Substitutions in a minibinder against a PRC-barrel domain-containing protein

The target was a PRC-barrel domain-containing protein from Micromonosporaceae.

Target sequence: MNVVEDLGAKVSYLALPVGTRVYDVDSAPVGVVEHMLTDEPKDIFHGIIVAPPGSDQSHRFAHREQIADLYERGVVLSVPGAEMHEPSEDTPARRAEAAGDDPVQVGLRHAWEWLSRPR

Starting binder: ISEEDKEEIESFLYMVIDLRAEIIRQGGSSKKGRKSIELLDYMIAEMSKKPKTEEEYEEMREKNKEYLKKFMEFYQNN

Every structure here was computed, and every verdict on binding is a prediction from a modelled interface, not a measurement.

Round 1. E54→D + L68→F was expected to make no real difference, so the starting design remained the current lead. Both positions lie in the binder's helix 3. D54 kept the salt bridge that glutamate had made with target R119. F68 lay against target A111 and W112, as leucine had, and also reached target L108, with no net benefit for the pair.

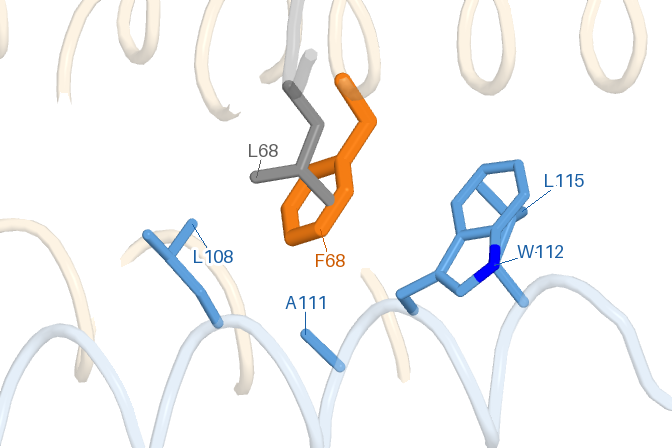
Binder L68→F, with the old side chain in gray, the new one in orange, and target L108, A111, W112 and L115 in blue. Each close-up shows one of several predicted models, with close polar atoms joined by dashes; the text counts only contacts that most of the models share.

Round 2. M15→E + A45→N was expected to help greatly and became the current lead. In helix 1, M15 had rested on target H110, A111 and W114, whereas E15 hydrogen-bonded to that histidine. In helix 2, A45 had only grazed the target, but N45 hydrogen-bonded to the backbone of target T38. Both sites plausibly suited a polar partner, though the gain could not be divided between them.

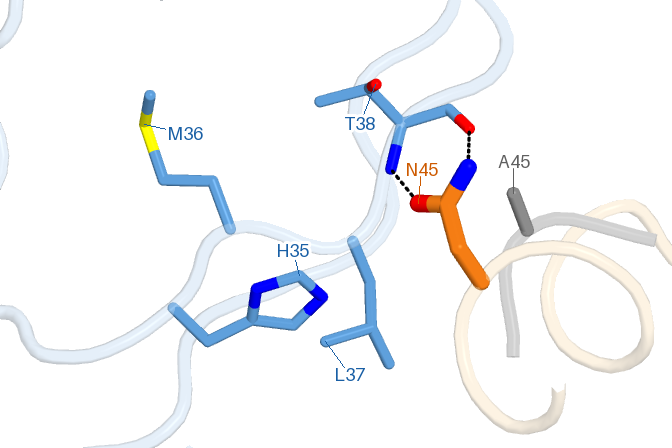
Binder A45→N beside target H35, M36, L37 and T38.

Round 3. E8→D + Y14→L, both in helix 1, was expected to hurt and was dropped. The shorter D8 lost the salt bridge to target R117 and merely brushed target W114. Y14 had contacted target F61 and H85, while L14 kept only the histidine. Either loss in this model could have contributed.

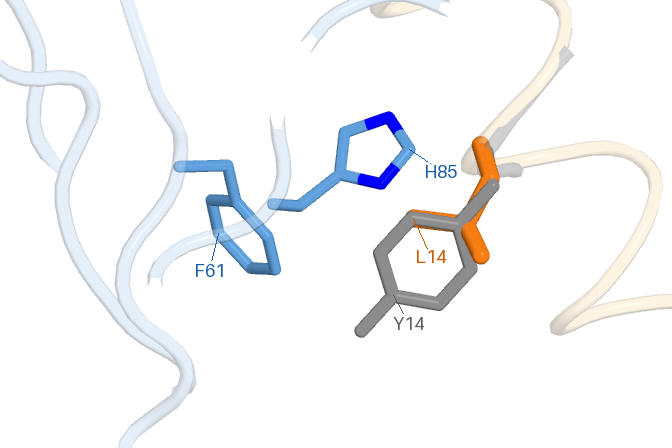
Binder Y14→L with target F61 and H85.

Round 4. With R25→K + F74→L, the change was expected to hurt, and the current lead stood. K25 in helix 1 kept the salt bridge to target E97 but no longer lay against the like-charged target R94. Binder D18 also lost a hydrogen bond to the backbone of target S88. Position 74 in helix 3 had no stable target contact either way, although an effect on the binder's own packing could not be excluded.

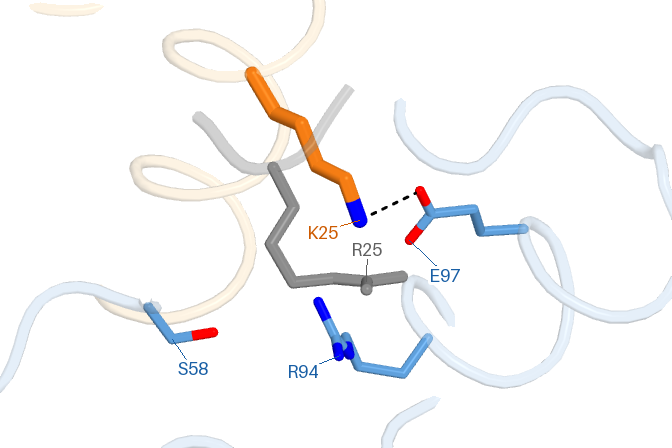
Binder R25→K near target S58, R94 and E97.

Round 5. I1→Q + R61→G was expected to hurt and was not kept. At the binder's N-terminus, Q1 gave up only a marginal contact with target R119. R61 in helix 3 had lain along that arginine and hydrogen-bonded to the backbone of target L115 and R117, all of which glycine lost. Those losses, and glycine's tendency to loosen helices, offered a likely explanation.

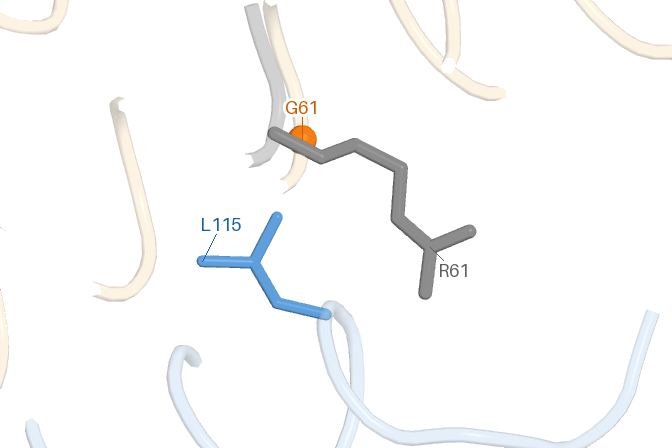
Binder R61→G near target L115, with the old binder laid onto the new pose.

Round 6. The pair F12→M + D18→V in helix 1 was expected to hurt badly and was discarded. The variant could not be placed reliably on the target, so its contacts were unknown. In the current lead, F12 covered target A111 and W114, while D18 touched target P87 and hydrogen-bonded to target H85 and the S88 backbone. Valine's side chain cannot form such bonds and methionine lacks an aromatic face, so either could have been responsible.

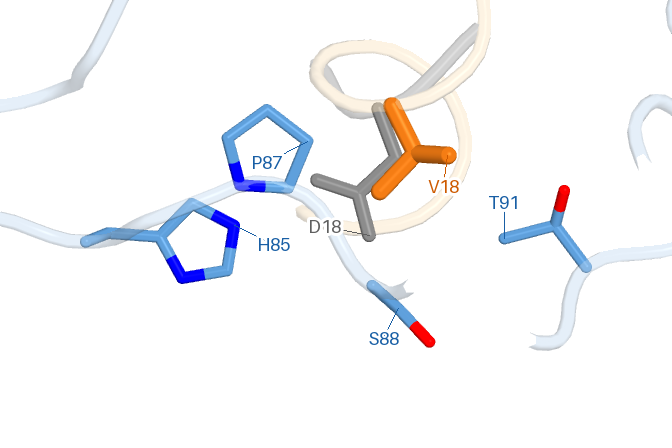
Binder D18→V laid onto the earlier design's pose, with target H85, P87, S88 and T91.

Round 7. I23→D + K65→V was expected to hurt severely, leaving the current lead in place. No trustworthy bound structure emerged. I23 in helix 1 had sat against target V104, and K65 in helix 3 had stretched along target W112 and L115. A carboxylate beside a hydrophobic valine was probably costly, and the short, branched V65 may have been a poor substitute for lysine's long carbon chain.

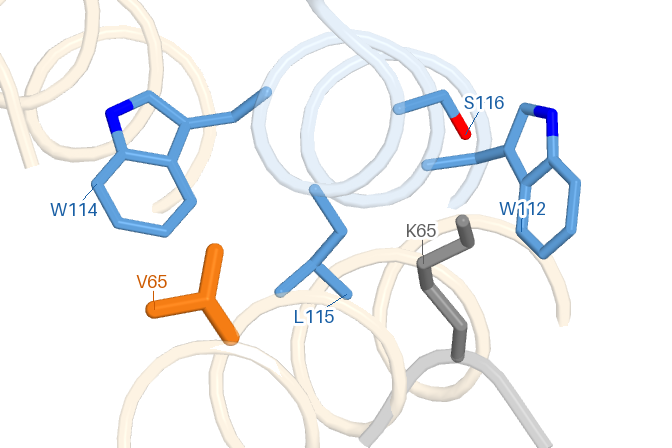
Binder K65→V laid onto the earlier design's pose, with target W112, W114, L115 and S116.

Round 8. I23→T + K65→I was expected to hurt and was set aside. T23 still met target V104, and I65 still met target W112 and L115, so the local contacts did not explain the result. Farther away, binder S48 lost its hold on target L37 and its backbone hydrogen bond with target H46, suggesting a shift in how the binder sat.

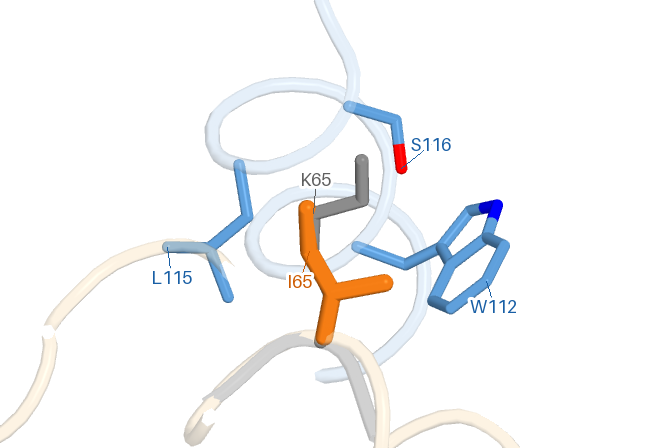
Binder K65→I with target W112, L115 and S116, the old binder laid onto the new pose.

Round 9. Together, S48→Q + R61→I were expected to hurt, and neither was carried forward. Q48 in helix 2 kept serine's contact with target L37 but lost target H46. I61 leaned on target W114 and R119 but could not replace arginine's hydrogen bonds to the target backbone. Binder D5, E54 and E58 all lost their salt bridges to target R119, which probably outweighed a new hydrogen bond to it from binder Y57.

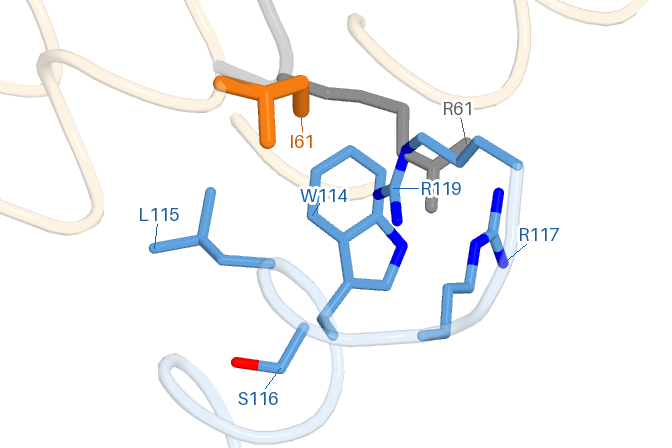
Binder R61→I among target W114, L115, S116, R117 and R119.

Round 10. E8→D + S48→V was expected to help, and the variant became the current lead. Unlike in round 3, D8 preserved the salt bridge to target R117. V48 gave up the backbone hydrogen bond with target H46 but nestled against target L37, T38 and H46. Binder E10 gained a hydrogen bond to target H46, and binder L13 reached target L37. A compact nonpolar side chain may have suited this patch, though valine was not tested alone.

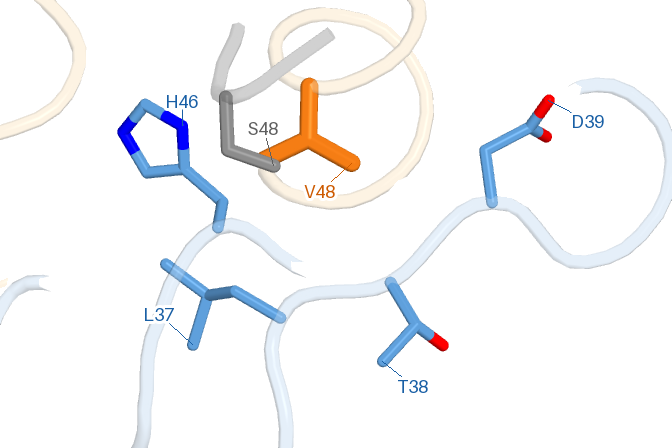
Binder S48→V against target L37, T38, D39 and H46.

Round 11. D5→E + R61→I was expected to hurt a great deal and was rejected. Despite keeping its charge, E5 in helix 1 lost the salt bridge to target R119. I61 touched target W114, L115 and R119, but again lacked arginine's hydrogen bonds. Binder E10 and L13 also came away from target H46, so the disturbance seemed to spread beyond the target's C-terminal end.

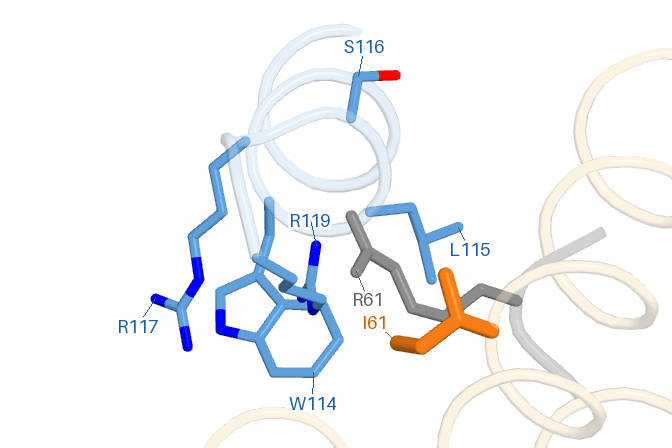
Binder R61→I beside target W114, L115, S116, R117 and R119.

Round 12. The combination D5→L + L68→G was expected to hurt sharply, and the current lead was retained. L5 could not form a salt bridge and only skimmed target R119. L68 had fitted against target L108, A111 and W112, a surface that G68 hardly reached. Losing a charge pair and a hydrophobic contact together was the probable cause, perhaps compounded by glycine weakening helix 3.

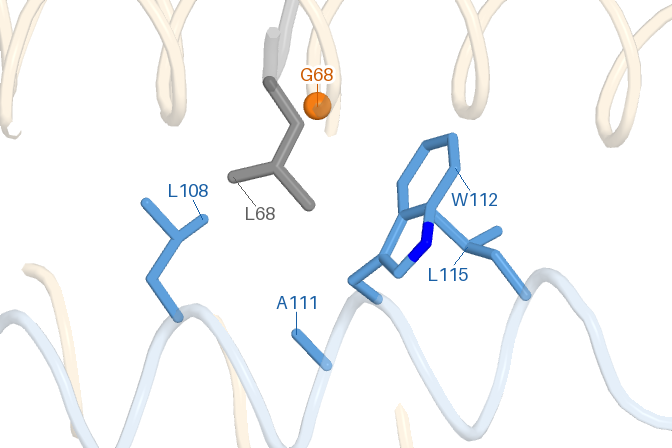
Binder L68→G facing target L108, A111, W112 and L115.

Round 13. Y14→L alone was expected to help and was adopted into the current lead. Leucine kept both of tyrosine's partners, target F61 and H85. Binder D18 settled against target H85 while losing its bond to the target S88 backbone, and binder L19 picked up target V104 and L108. The smaller side chain may have let helix 1 seat better. In round 3, paired with E8→D on an earlier lead, L14 had missed target F61, so its value apparently depended on the surrounding sequence.

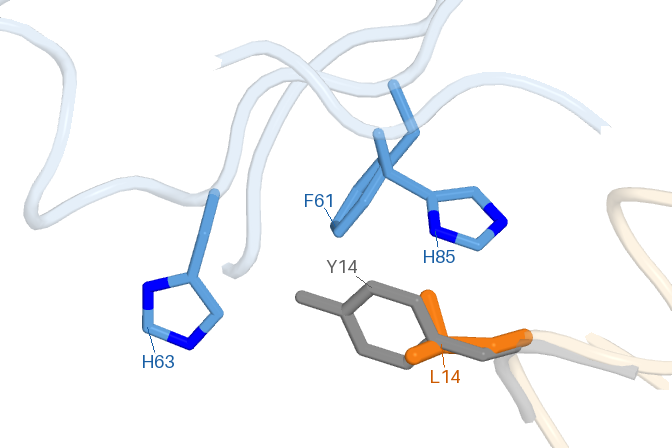
Binder Y14→L with target F61, H63 and H85.

Round 14. E15→D + R25→K was expected to hurt and went no further. D15 kept the hydrogen bond to target H110 and added contact with target P92, but K25 lost the salt bridge to target E97. Binder E10 switched from target H46 to H85, and binder L13 left target L37 and H46. Both variants carrying K25 had fallen behind, with or without that salt bridge, which hinted at a preference for arginine without isolating it.

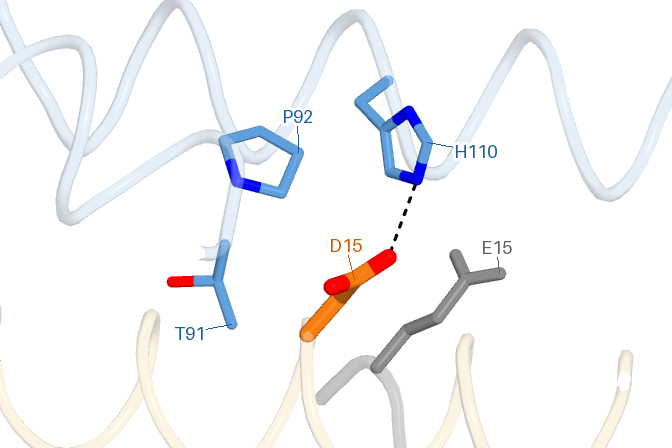
Binder E15→D near target T91, P92 and H110.

Round 15. I9→A was expected neither to help nor to hurt, so the current lead kept isoleucine. Both side chains at this helix 1 position only grazed target W114, and no other contact changed. The position appeared to contribute little to the interface.

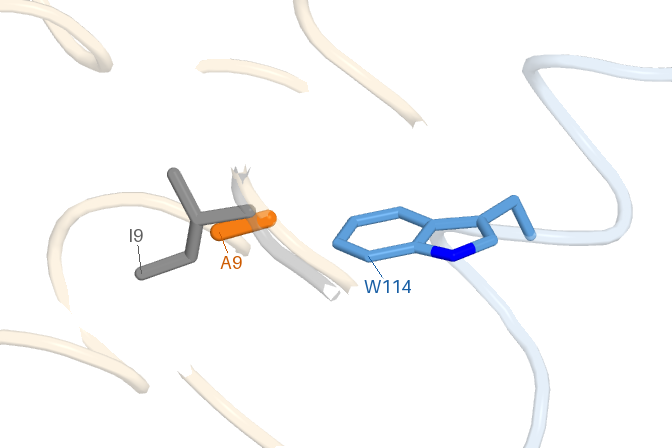
Binder I9→A next to target W114.

Round 16. For I9→A + I23→V, the expected effect was neutral, and the pair was not adopted. A9 lost the faint contact with target W114, while V23 maintained isoleucine's contact with target V104. Set beside the aspartate and threonine variants, this suggested that nonpolar character mattered more than size at position 23, although both of those had also changed binder K65.

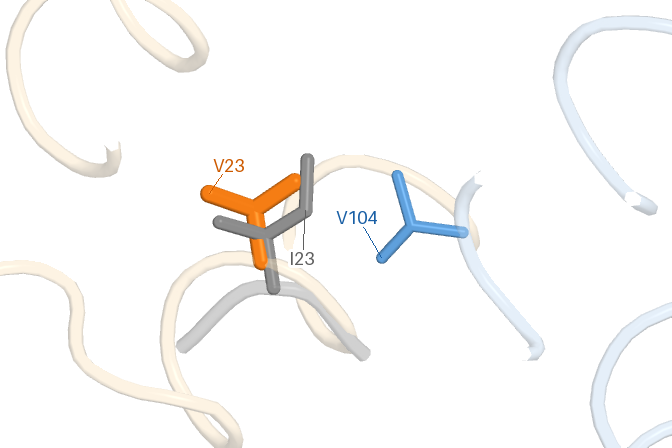
Binder I23→V against target V104.

Round 17. D5→Q + D18→Y was expected to hurt heavily and was discarded. The neutral Q5 lost the salt bridge to target R119. Y18 kept contact with target P87 and reached target A93 and R94, but exchanged the hydrogen bond to target H85 for one to target E97. Binder E10 and L13 again left target H46. The bulky ring may have displaced helix 1, though its effect could not be separated from the lost charge at position 5.

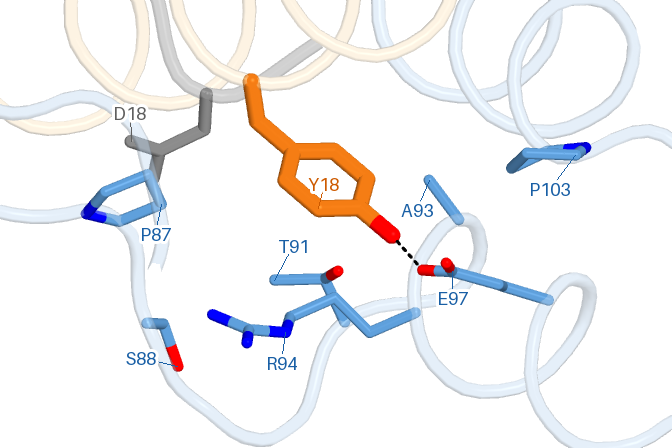
Binder D18→Y among target P87, S88, T91, A93, R94, E97 and P103.

The best design overall was the lead from round 13, which carried E8→D + Y14→L + M15→E + A45→N + S48→V and was predicted to bind far better than the starting design.

Final binder: ISEEDKEDIESFLLEVIDLRAEIIRQGGSSKKGRKSIELLDYMINEMVKKPKTEEEYEEMREKNKEYLKKFMEFYQNN

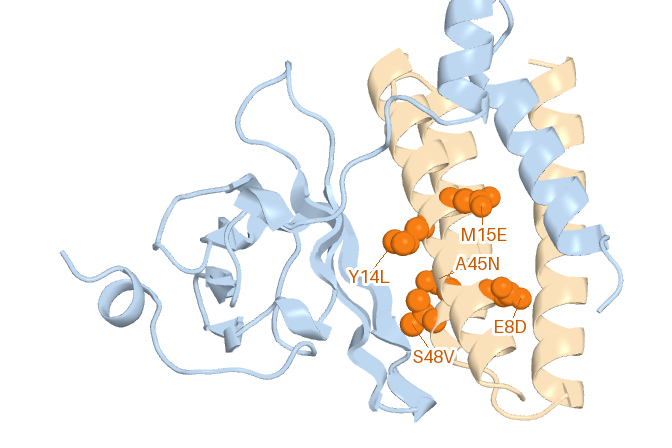
The whole final complex, with the target in pale blue, the binder in pale orange and the side chains that differ from the start as orange spheres.

The predictions favored a binder that covers the target's helical stretch from V104 to L115 with nonpolar surface. Binder F12, L19, I23, L68, F71, M72 and Y75 supplied it, along with the long chain of K65. Valine was tolerated at binder position 23 and phenylalanine at 68, while position 9 could shrink to alanine. On the target's strands, modest aliphatic side chains did well: binder L14 against target F61 and the nearby loop residue H85, and binder V48 against target L37, T38 and H46. Of the adopted substitutions, only Y14→L was shown to be favorable by itself.

Around these patches, the predictions favored specific polar partners. Binder E15 paired with target H110, binder D18 with target H85, binder R25 with target E97, and binder D8 with target R117. Binder N45 arrived with E15 in the largest gain, although its hydrogen bond to target T38 was not a steady feature of the final model. At the target's C-terminal end, the preferred arrangement had binder D5, E54 and E58 around target R119, with binder R61 bonding to the neighboring target backbone.

The predictions disfavored every variant that replaced binder D5, D18, R25, R61 or K65, as well as those with methionine at 12, a polar residue at 23 or glycine at 68. All of these came in pairs, so the blame on any one position remains an inference. Changes that pull binder E10 and L13 away from target H46 also looked worth avoiding, even when they brought new contacts elsewhere.